User: I have a 92-residue minibinder aimed at a protein target, and I want to learn which changes would make it better. What is the target, and where does the binder sit?
Target sequence: MPLVETGPVPGGVRIGWVLTADRHRVWEHLVRAETLPQWLGRLVSGSLDPGAELVIEHEPGHPCRSRVLDHSPAEFLHLTWQLPGEPVSQLDLSLEDRADRCLLVLRHEDLGDLAASYLPGWITHLSYFESSLTGAPLRGEHFWLLYATFQELTAC
Starting binder sequence: MKLSKEELLEKLEEIIEDVDNDNYGGKLYFINLKIELEKFILKEPDSDKYLEAGEKILNTVAFLGDGEMDEEQKEKFKKAVKELIEIVKSDQ

A model of the two together, with the target as the first chain:
Amino acid sequence: MPLVETGPVPGGVRIGWVLTADRHRVWEHLVRAETLPQWLGRLVSGSLDPGAELVIEHEPGHPCRSRVLDHSPAEFLHLTWQLPGEPVSQLDLSLEDRADRCLLVLRHEDLGDLAASYLPGWITHLSYFESSLTGAPLRGEHFWLLYATFQELTAC
Amino acid sequence: MKLSKEELLEKLEEIIEDVDNDNYGGKLYFINLKIELEKFILKEPDSDKYLEAGEKILNTVAFLGDGEMDEEQKEKFKKAVKELIEIVKSDQ
């Protein structure tokens, strides 16, 4: 069972997800622009390099603007996050060894009331990430169907 | 790597046993169930029946939260799981 921790926290969400790959392989896949469309969106400008600004378009008309605040390969990525009409928030992805596997911890802070919609969104995106990592990406047309049921399962 | 049909059938039988034995831990268990079923998503037109059957299972527990299933809810859940088992067996 990959999901070991999930829920709203004060001001955001926290997810713990166990992946069947070492943290170096997980890191390479997290920051690889070629695979971003399989789980998060198209990198339309910038990069995930330290201090860089970037735009990932999750779908047409929904550019997410970010700045990389902190970056340590195979350990963590910390960036700002802002979709149109939302306040700026902060996303942290950290990687820890778990024997031959990797614990990915996602923290998304400063979400306020948006946390309830972001929680099922991140579970859906991480499901896509896990499948992309194994070389068997999920078909993108199912995203919102999967999201709706995750939203129901997390609504309590 | 996708689960084989044999691996999926084994997992589905384990889920029935878990529910029969009250061996499930609130919504985290069912969120993980959905994650595992997604690994079986087929790329071709036939995936629609698997997706429909999988969502039917999840709909029986969608608003359960951290609560426990009563016997009627357990029977609805297990019936939905057995329907998916039959679909997987018939496609072998």

Advisor: The target is an SRPBCC domain-containing protein from Arsenicicoccus dermatophilus; this family is known for a fold that often encloses a greasy pocket. The site combines the target's N-terminal stretch (Met1 to Thr6), Trp17, and helical surface running from Ile123 to Thr134 and from His142 to Thr154. Much of it is greasy, with Leu3, Phe150 and Leu153 prominent, but Glu130 and Arg139 add charge. The binder's second helix, roughly residues 27 to 42, supplies most of the contacts. Structures and binding effects here are all a prediction model's reasonable guesses; nothing has been measured.

User: Take a variant with Tyr29Ala, Ile35Arg, Lys39Pro and Lys43Arg. In the starting design, binder Tyr29 packs against target Met1, Ile35 sits among Pro2, Leu3, Trp17 and Phe150, Lys39 forms a salt bridge with Glu130, and Lys43 has no steady contact. Does it gain or lose affinity compared with the working design?

Advisor: It loses affinity, by a large predicted margin, so the starting design remains the working design. The model can't place the variant reliably, so there are no new contacts to read. A charged arginine in Ile35's greasy surroundings is a likely problem, but four swaps arrive together and the blame can't be divided.

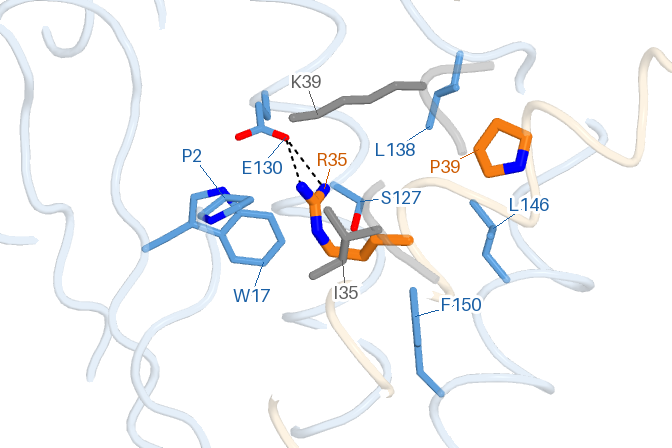
Ile35Arg and Lys39Pro near target residues Trp17, Glu130 and Phe150, with the old side chains gray, the new ones orange and the target's residues blue. Here and below, any dashes link polar atoms that lie close in one sampled model; a bond that most other predictions lack is treated as absent in the text.

User: Next, Phe30Val with Lys43Ser. Phe30 only grazes target Leu153, and Lys43 still touches nothing steadily. After these swaps, is binding to the target going down?

Advisor: Yes, it is predicted to go down, and the working design stays as it is. Val30 now packs against Leu153, and Ser43 lightly touches Ala136 and Leu138. Elsewhere, though, the binder's Ile31 loses Ile123, Lys34 loses Leu146 and Leu58 loses Thr149. Those losses may outweigh the small local gains, though the contacts don't say which swap causes them.

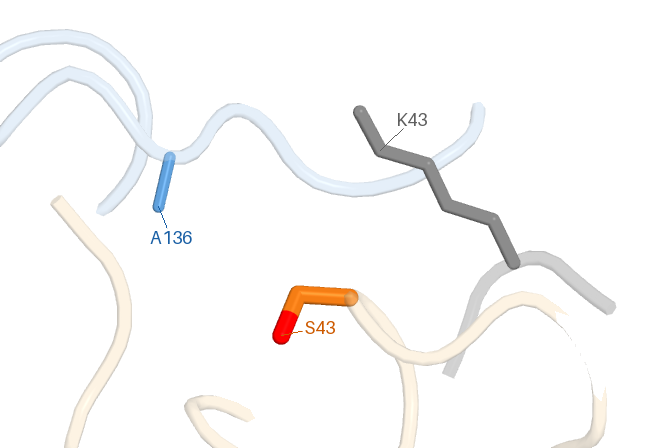
Lys43Ser near target residue Ala136, with the old binder laid onto the new pose.

User: I'm thinking about Leu28Ile and Lys34Ala. Leu28 packs on target Leu3, while Lys34 lies along Leu146, Thr149, Phe150 and Leu153. Worth it?

Advisor: Probably, yes: a gain in binding is predicted, and both swaps carry forward into the working design. Ile28 now packs on the target's Glu5 and Thr6, while Ala34 makes only light contact with Thr149, Phe150 and Leu153. One plausible reason is that a long charged side chain no longer lies over a mostly greasy patch. The two swaps aren't separated, so neither can claim the gain.

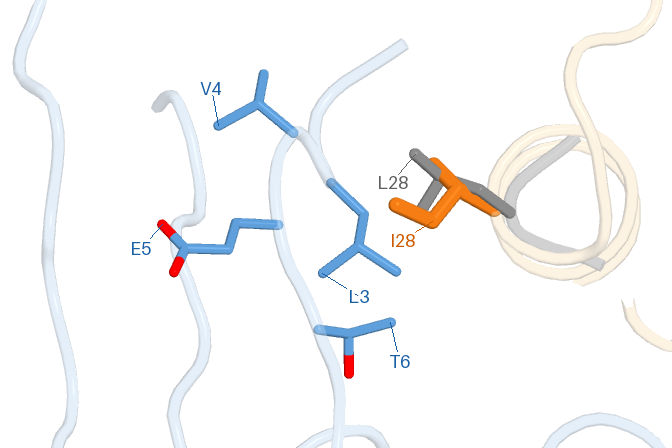
Leu28Ile beside target residues Leu3, Val4, Glu5 and Thr6.

User: From there, try Ile31Val, Ile35Met, Glu36Arg and Leu42Ala. Ile31 packs on target Leu3, Ile123, Phe150 and Leu153; Ile35 on Pro2, Trp17 and Phe150; Leu42 on His142 and Leu146; Glu36 just brushes Pro2. Is this variant better, worse or the same?

Advisor: Worse, and by a wide margin in the prediction; the working design is unchanged. Again the model finds no pose it trusts, so the new contacts are unknown. Three of the swaps alter greasy side chains that touch the target, and Leu42Ala in particular removes bulk, which may cost packing. The effect of each swap alone remains open.

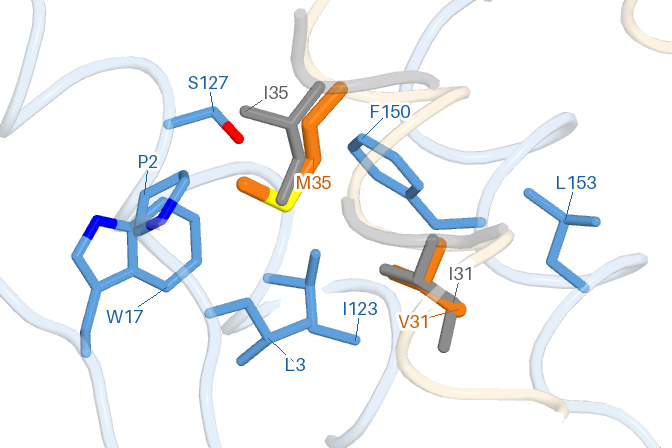
Ile31Val and Ile35Met near target residues Leu3, Trp17, Ile123, Phe150 and Leu153.

User: What's the verdict on Ile28Ser, Val61Ser and Ala62Arg together? Ile28 packs on target Glu5 and Thr6, Val61 grazes Leu153, and Ala62 lightly meets Glu152 and Leu153.

Advisor: Unfavourable, with much weaker binding predicted, so none of them is kept. Ser28 has no steady contact with the target, whereas Ser61 and Arg62 keep the same light touches as before. The visible loss is therefore at position 28, where a small polar serine probably can't replace isoleucine's greasy bulk. That is suggestive, not isolated.

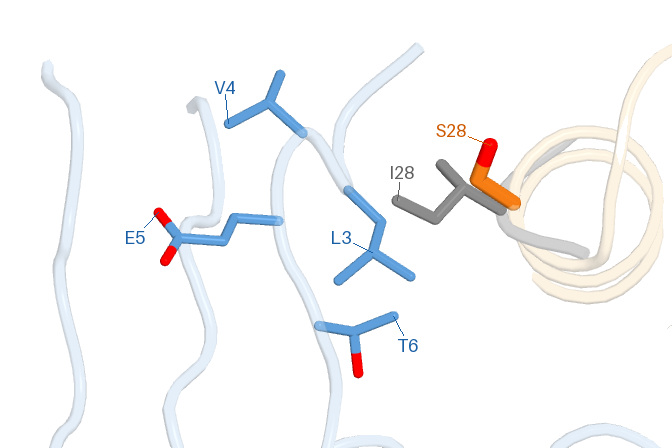
Ile28Ser beside target residues Leu3, Val4, Glu5 and Thr6.

User: Consider Tyr29Ile, Asn32Leu, Ile35Val and Leu42Gln. Tyr29 packs on target Met1. Asn32 packs on Met1 and Leu3, and its side chain hydrogen-bonds to Leu3's backbone. Ile35 holds Pro2, Trp17 and Phe150, and Leu42 holds His142 and Leu146. Does affinity rise or fall?

Advisor: It falls far below the working design in the prediction, so that design stands. The binder settles in a different pose: Leu32 packs on Leu145 and Thr149, Val35 on Thr149, Phe150 and Leu153, while Ile29 and Gln42 have no steady contact. Leucine can't make asparagine's side-chain hydrogen bond, which may help explain the shift, but all four swaps are candidates.

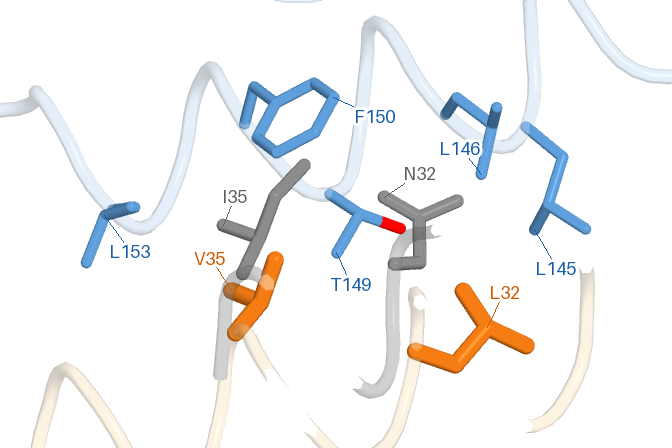
Ile35Val and Asn32Leu near target residues Leu145, Thr149, Phe150 and Leu153, with the old binder laid onto the new pose.

User: And Lys27Gly, Asn32Met, Glu38Ile and Lys43Glu? Lys27 grazes target Leu153 and Thr154, Asn32 has the Met1 and Leu3 contacts just described, Glu38 packs on Leu146, and Lys43 lightly touches Ser131, Ala136 and Leu138. Is binding going down?

Advisor: Yes, sharply, according to the model, and nothing is carried forward. Met32 packs on the target's Pro2 and Leu3 but gives up the hydrogen bond to Leu3's backbone. Ile38 still packs on Leu146, while Gly27 and Glu43 lose their light contacts and the binder's Leu42 lets go of Leu146. Greasy contact at position 32 perhaps doesn't make up for the lost polar one, though the other swaps may contribute.

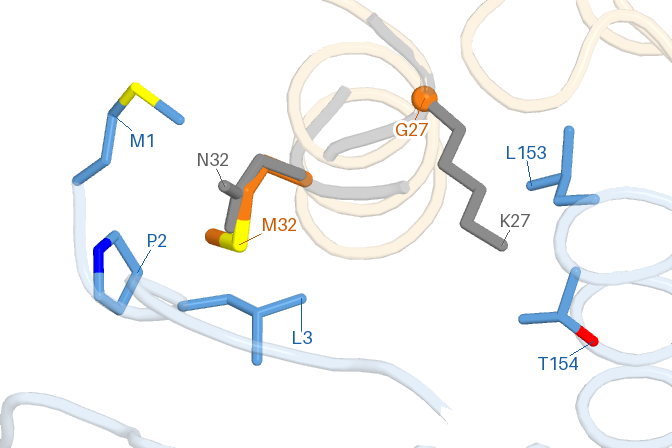
Asn32Met and Lys27Gly near target residues Met1, Pro2, Leu3, Leu153 and Thr154.

User: I'm thinking about Phe30Val, Glu38Lys, Ala62Pro and Asp70Asn. Phe30 grazes target Leu153, Glu38 packs on Leu146, Ala62 lightly meets Glu152 and Leu153, and Asp70 touches nothing steadily. Worth it?

Advisor: Probably not; binding is predicted to fall a long way, and the working design holds. Val30 keeps its light touch on Leu153, but Lys38 and Pro62 lose their contacts, and Asn70 is as uninvolved as Asp70 was. The binder's Ile28 also loses Thr6. The contacts show several small losses without revealing which matters most.

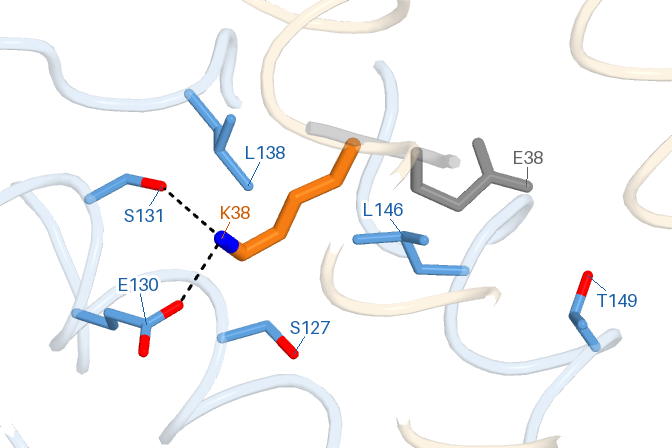
Glu38Lys near target residues Ser127, Glu130, Leu146 and Thr149.

User: What about Phe30Tyr, Asn32Met and Leu42Phe? Phe30 barely reaches target Leu153, Asn32 packs on Met1 and Leu3 with its hydrogen bond to Leu3's backbone, and Leu42 packs on His142 and Leu146. Better, worse or the same?

Advisor: Worse, with a large predicted drop, so the swaps are set aside. The model can't settle on a trustworthy pose, leaving no contacts to compare. Phenylalanine is bulkier than leucine and may fit poorly at 42, but losing the Asn32 hydrogen bond is an equally reasonable suspect.

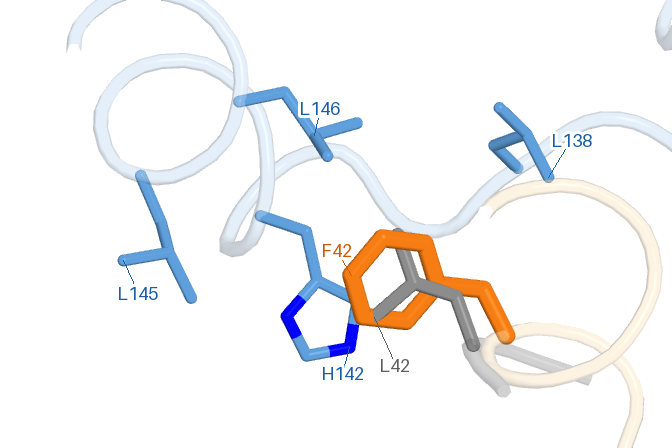
Leu42Phe near target residues Leu138, His142, Leu145 and Leu146.

User: What's the verdict on Leu42Asp with Lys43Trp? Leu42 packs on target His142 and Leu146, and Lys43 grazes Ser131, Ala136 and Leu138.

Advisor: Neutral: predicted binding is about unchanged, and the working design is retained without these swaps. Asp42 packs on the target's Leu138 and Arg139, and its side chain hydrogen-bonds to His142 and to Arg139's backbone. Its own backbone also hydrogen-bonds to Arg139, while Trp43 packs on Ala136. The new polar contacts may offset the lost greasy ones.

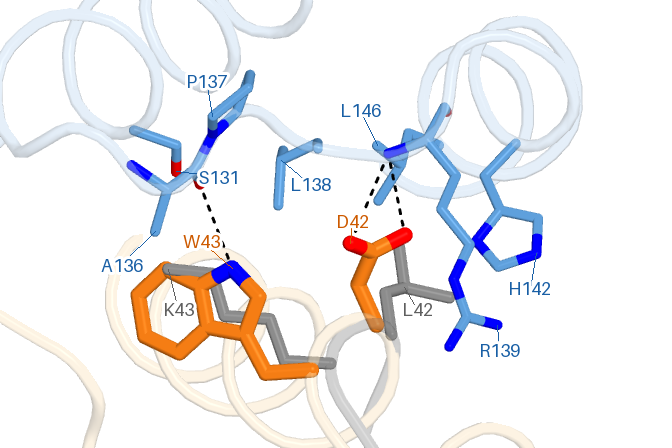
Leu42Asp and Lys43Trp near target residues Ala136, Leu138, Arg139, His142 and Leu146.

User: Now Ser4Thr, Leu33Val, Lys43Arg and Leu58Met. Ser4 and Leu33 have no steady contact, Lys43 grazes target Ser131, Ala136 and Leu138, and Leu58 grazes Thr149. Does this variant gain or lose affinity?

Advisor: It gains affinity in the prediction, and all four swaps join the working design. Arg43 packs on Ala136 and hydrogen-bonds to Ser131 and to Ala136's backbone. Met58 packs on Thr149 and Leu153, Val33 brushes Met1, and Thr4 remains uninvolved. The binder's Ile28 also adds Leu3 and Val4. Fuller contact at 43 and 58 is a reasonable explanation, but the shares of credit are unknown.

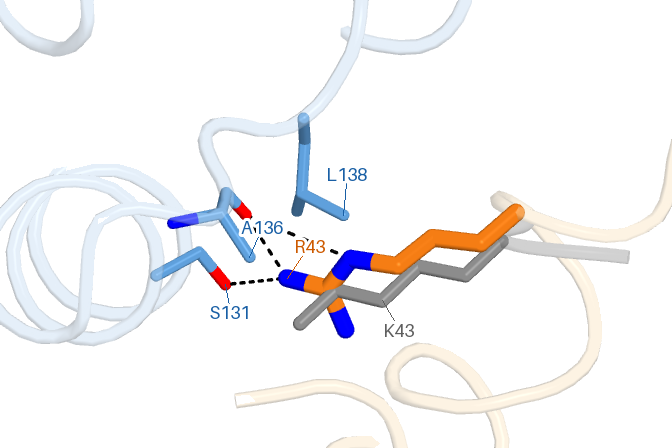
Lys43Arg near target residues Ser131, Ala136 and Leu138.

User: On that new base, take Ile28Leu and Ile35Met. Ile28 packs on target Leu3, Val4, Glu5 and Thr6, and Ile35 on Pro2, Leu3, Trp17 and Phe150. Is binding going down after these swaps?

Advisor: Yes, steeply, by the model's estimate, so both isoleucines stay. Leu28 keeps Leu3 and Val4 but loses Glu5 and Thr6; Met35 keeps everything except Pro2. The binder's Met58 also loses Leu153. All the side chains remain greasy, so shape may matter here, but these modest contact losses don't fully explain so large a fall.

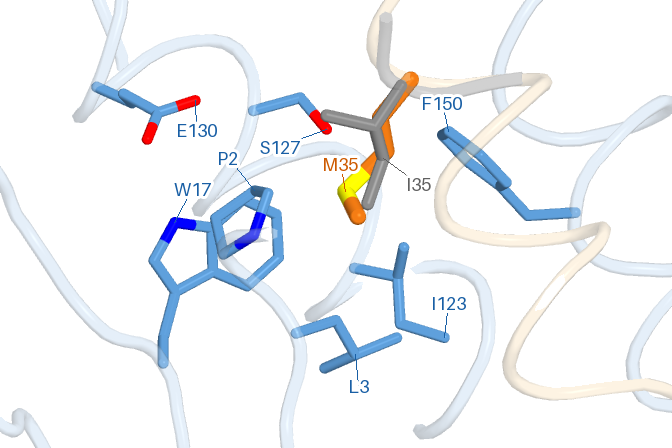
Ile35Met near target residues Pro2, Leu3, Trp17 and Phe150.

User: Thinking about Ile31Leu, Leu42Ile and Glu55Val. Ile31 packs on target Leu3, Ile123, Phe150 and Leu153, Leu42 on Leu138, His142 and Leu146, and Glu55 touches nothing steadily. Worth it?

Advisor: Probably not; weaker binding is predicted, and the working design is kept. Leu31 packs on Leu3, Leu153 and Thr154 but loses Ile123 and Phe150, while Ile42 loses Leu138. Val55 remains clear of the target. The binder's Glu38 gains a hydrogen bond to Thr149, yet Phe63 loses its backbone pairing with Glu152. Even swaps between greasy residues of equal size seem to disturb the packing.

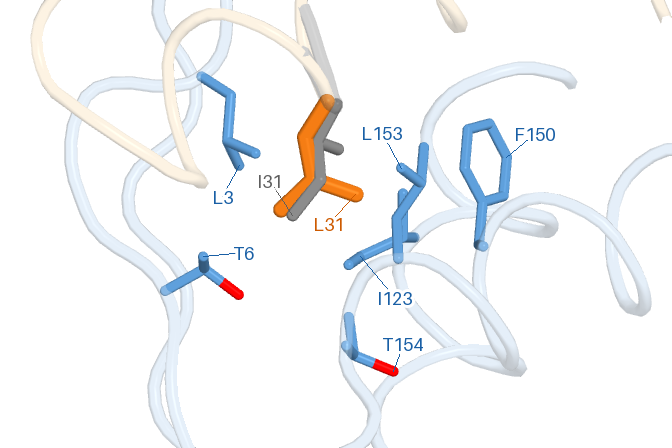
Ile31Leu near target residues Leu3, Ile123, Phe150, Leu153 and Thr154.

User: Then Asp46Pro, Phe63Tyr and Gly65Pro. Asp46 and Gly65 have no steady contact; Phe63 pairs backbone to backbone with target Glu152 and packs on Glu152 and Ala155. Is it better, worse or the same?

Advisor: Better, as predicted, and the three swaps enter the working design. Tyr63 keeps all of Phe63's contacts, Pro46 grazes His142, and Pro65 stays clear of the target. Elsewhere, the binder's Glu44 forms a salt bridge with Arg139 and Ala62 packs on Glu152, while Leu42 loses Leu138 and Arg43 loses its hydrogen bonds. The new pairing of opposite charges may help, but no single swap can be credited.

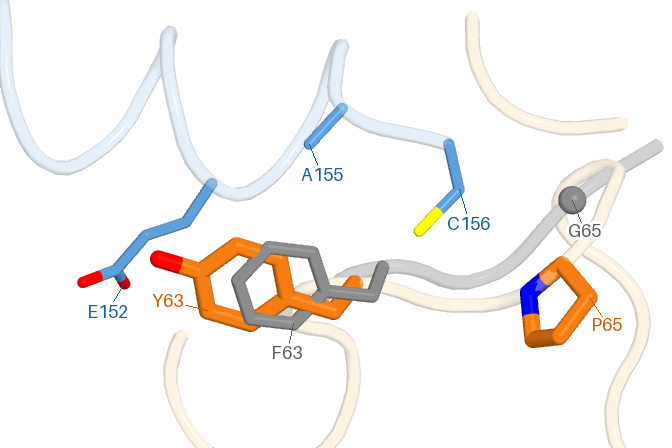
Phe63Tyr and Gly65Pro near target residues Glu152, Ala155 and Cys156.

User: What's the verdict on Phe30Val, Asn32Tyr and Asn59Asp? Phe30 grazes target Leu153, Asn59 grazes Glu152, and Asn32 still packs on Met1 and Leu3 with its hydrogen bond to Leu3's backbone.

Advisor: Unfavourable, with far weaker binding predicted, so the working design is untouched. The model gives no dependable pose, and the new contacts can't be described. Tyrosine is much larger than asparagine and may not fit at 32, though the other two swaps could share the blame.

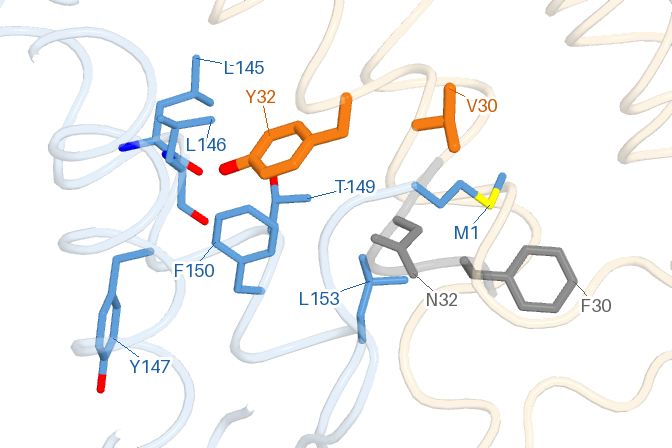
Asn32Tyr and Phe30Val near target residues Met1, Leu145, Thr149, Phe150 and Leu153, with the variant laid onto the earlier design's pose.

User: So which design comes out on top, and what does it look like?

Advisor: The best is the one that carries Asp46Pro, Phe63Tyr and Gly65Pro on top of the earlier gains. It is predicted to bind far better than the start, with a confidently modelled interface.
Final binder sequence: MKLTKEELLEKLEEIIEDVDNDNYGGKIYFINVAIELEKFILREPPSDKYLEAGEKIMNTVAYLPDGEMDEEQKEKFKKAVKELIEIVKSDQ

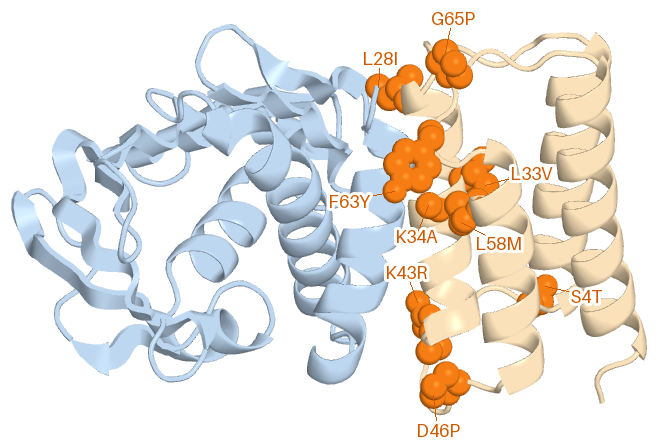
The whole final complex, with the target pale blue, the binder pale orange and the side chains that differ from the start shown as orange spheres.

User: What does this target want from a binder, then?

Advisor: The predictions favor a mostly greasy helix face with a few well-placed polar groups. Binder positions 28, 31 and 35 carry its core, against the target's N-terminal stretch, Trp17, Ile123, Phe150 and Leu153. Isoleucine is favored at all three: every variant that replaces one of these isoleucines is predicted to bind worse, even with valine, leucine or methionine, though always alongside other swaps.

Asn32 looks equally valuable, since it packs and also hydrogen-bonds to Leu3's backbone; variants with leucine, methionine or tyrosine there all fall far. Tyr29, against Met1, is also best kept. Leu42 suits His142 and Leu146, although aspartate is tolerated when paired with Trp43.

Charge helps where it has a partner: Lys39 with the target's Glu130, and Glu44 with Arg139. Glu38 packs on Leu146 and hydrogen-bonds to Ser127 in the final model. Alanine at 34, methionine at 58 and tyrosine at 63 each arrive in improved designs, but always in company, so their own worth is unproven. Arginine at 43 appears in both an improved and a much weaker variant, so its value depends on the rest.

What to avoid, on these predictions, is charge or lost bulk in the greasy core, proline within the binding helix, and changing several core positions at once.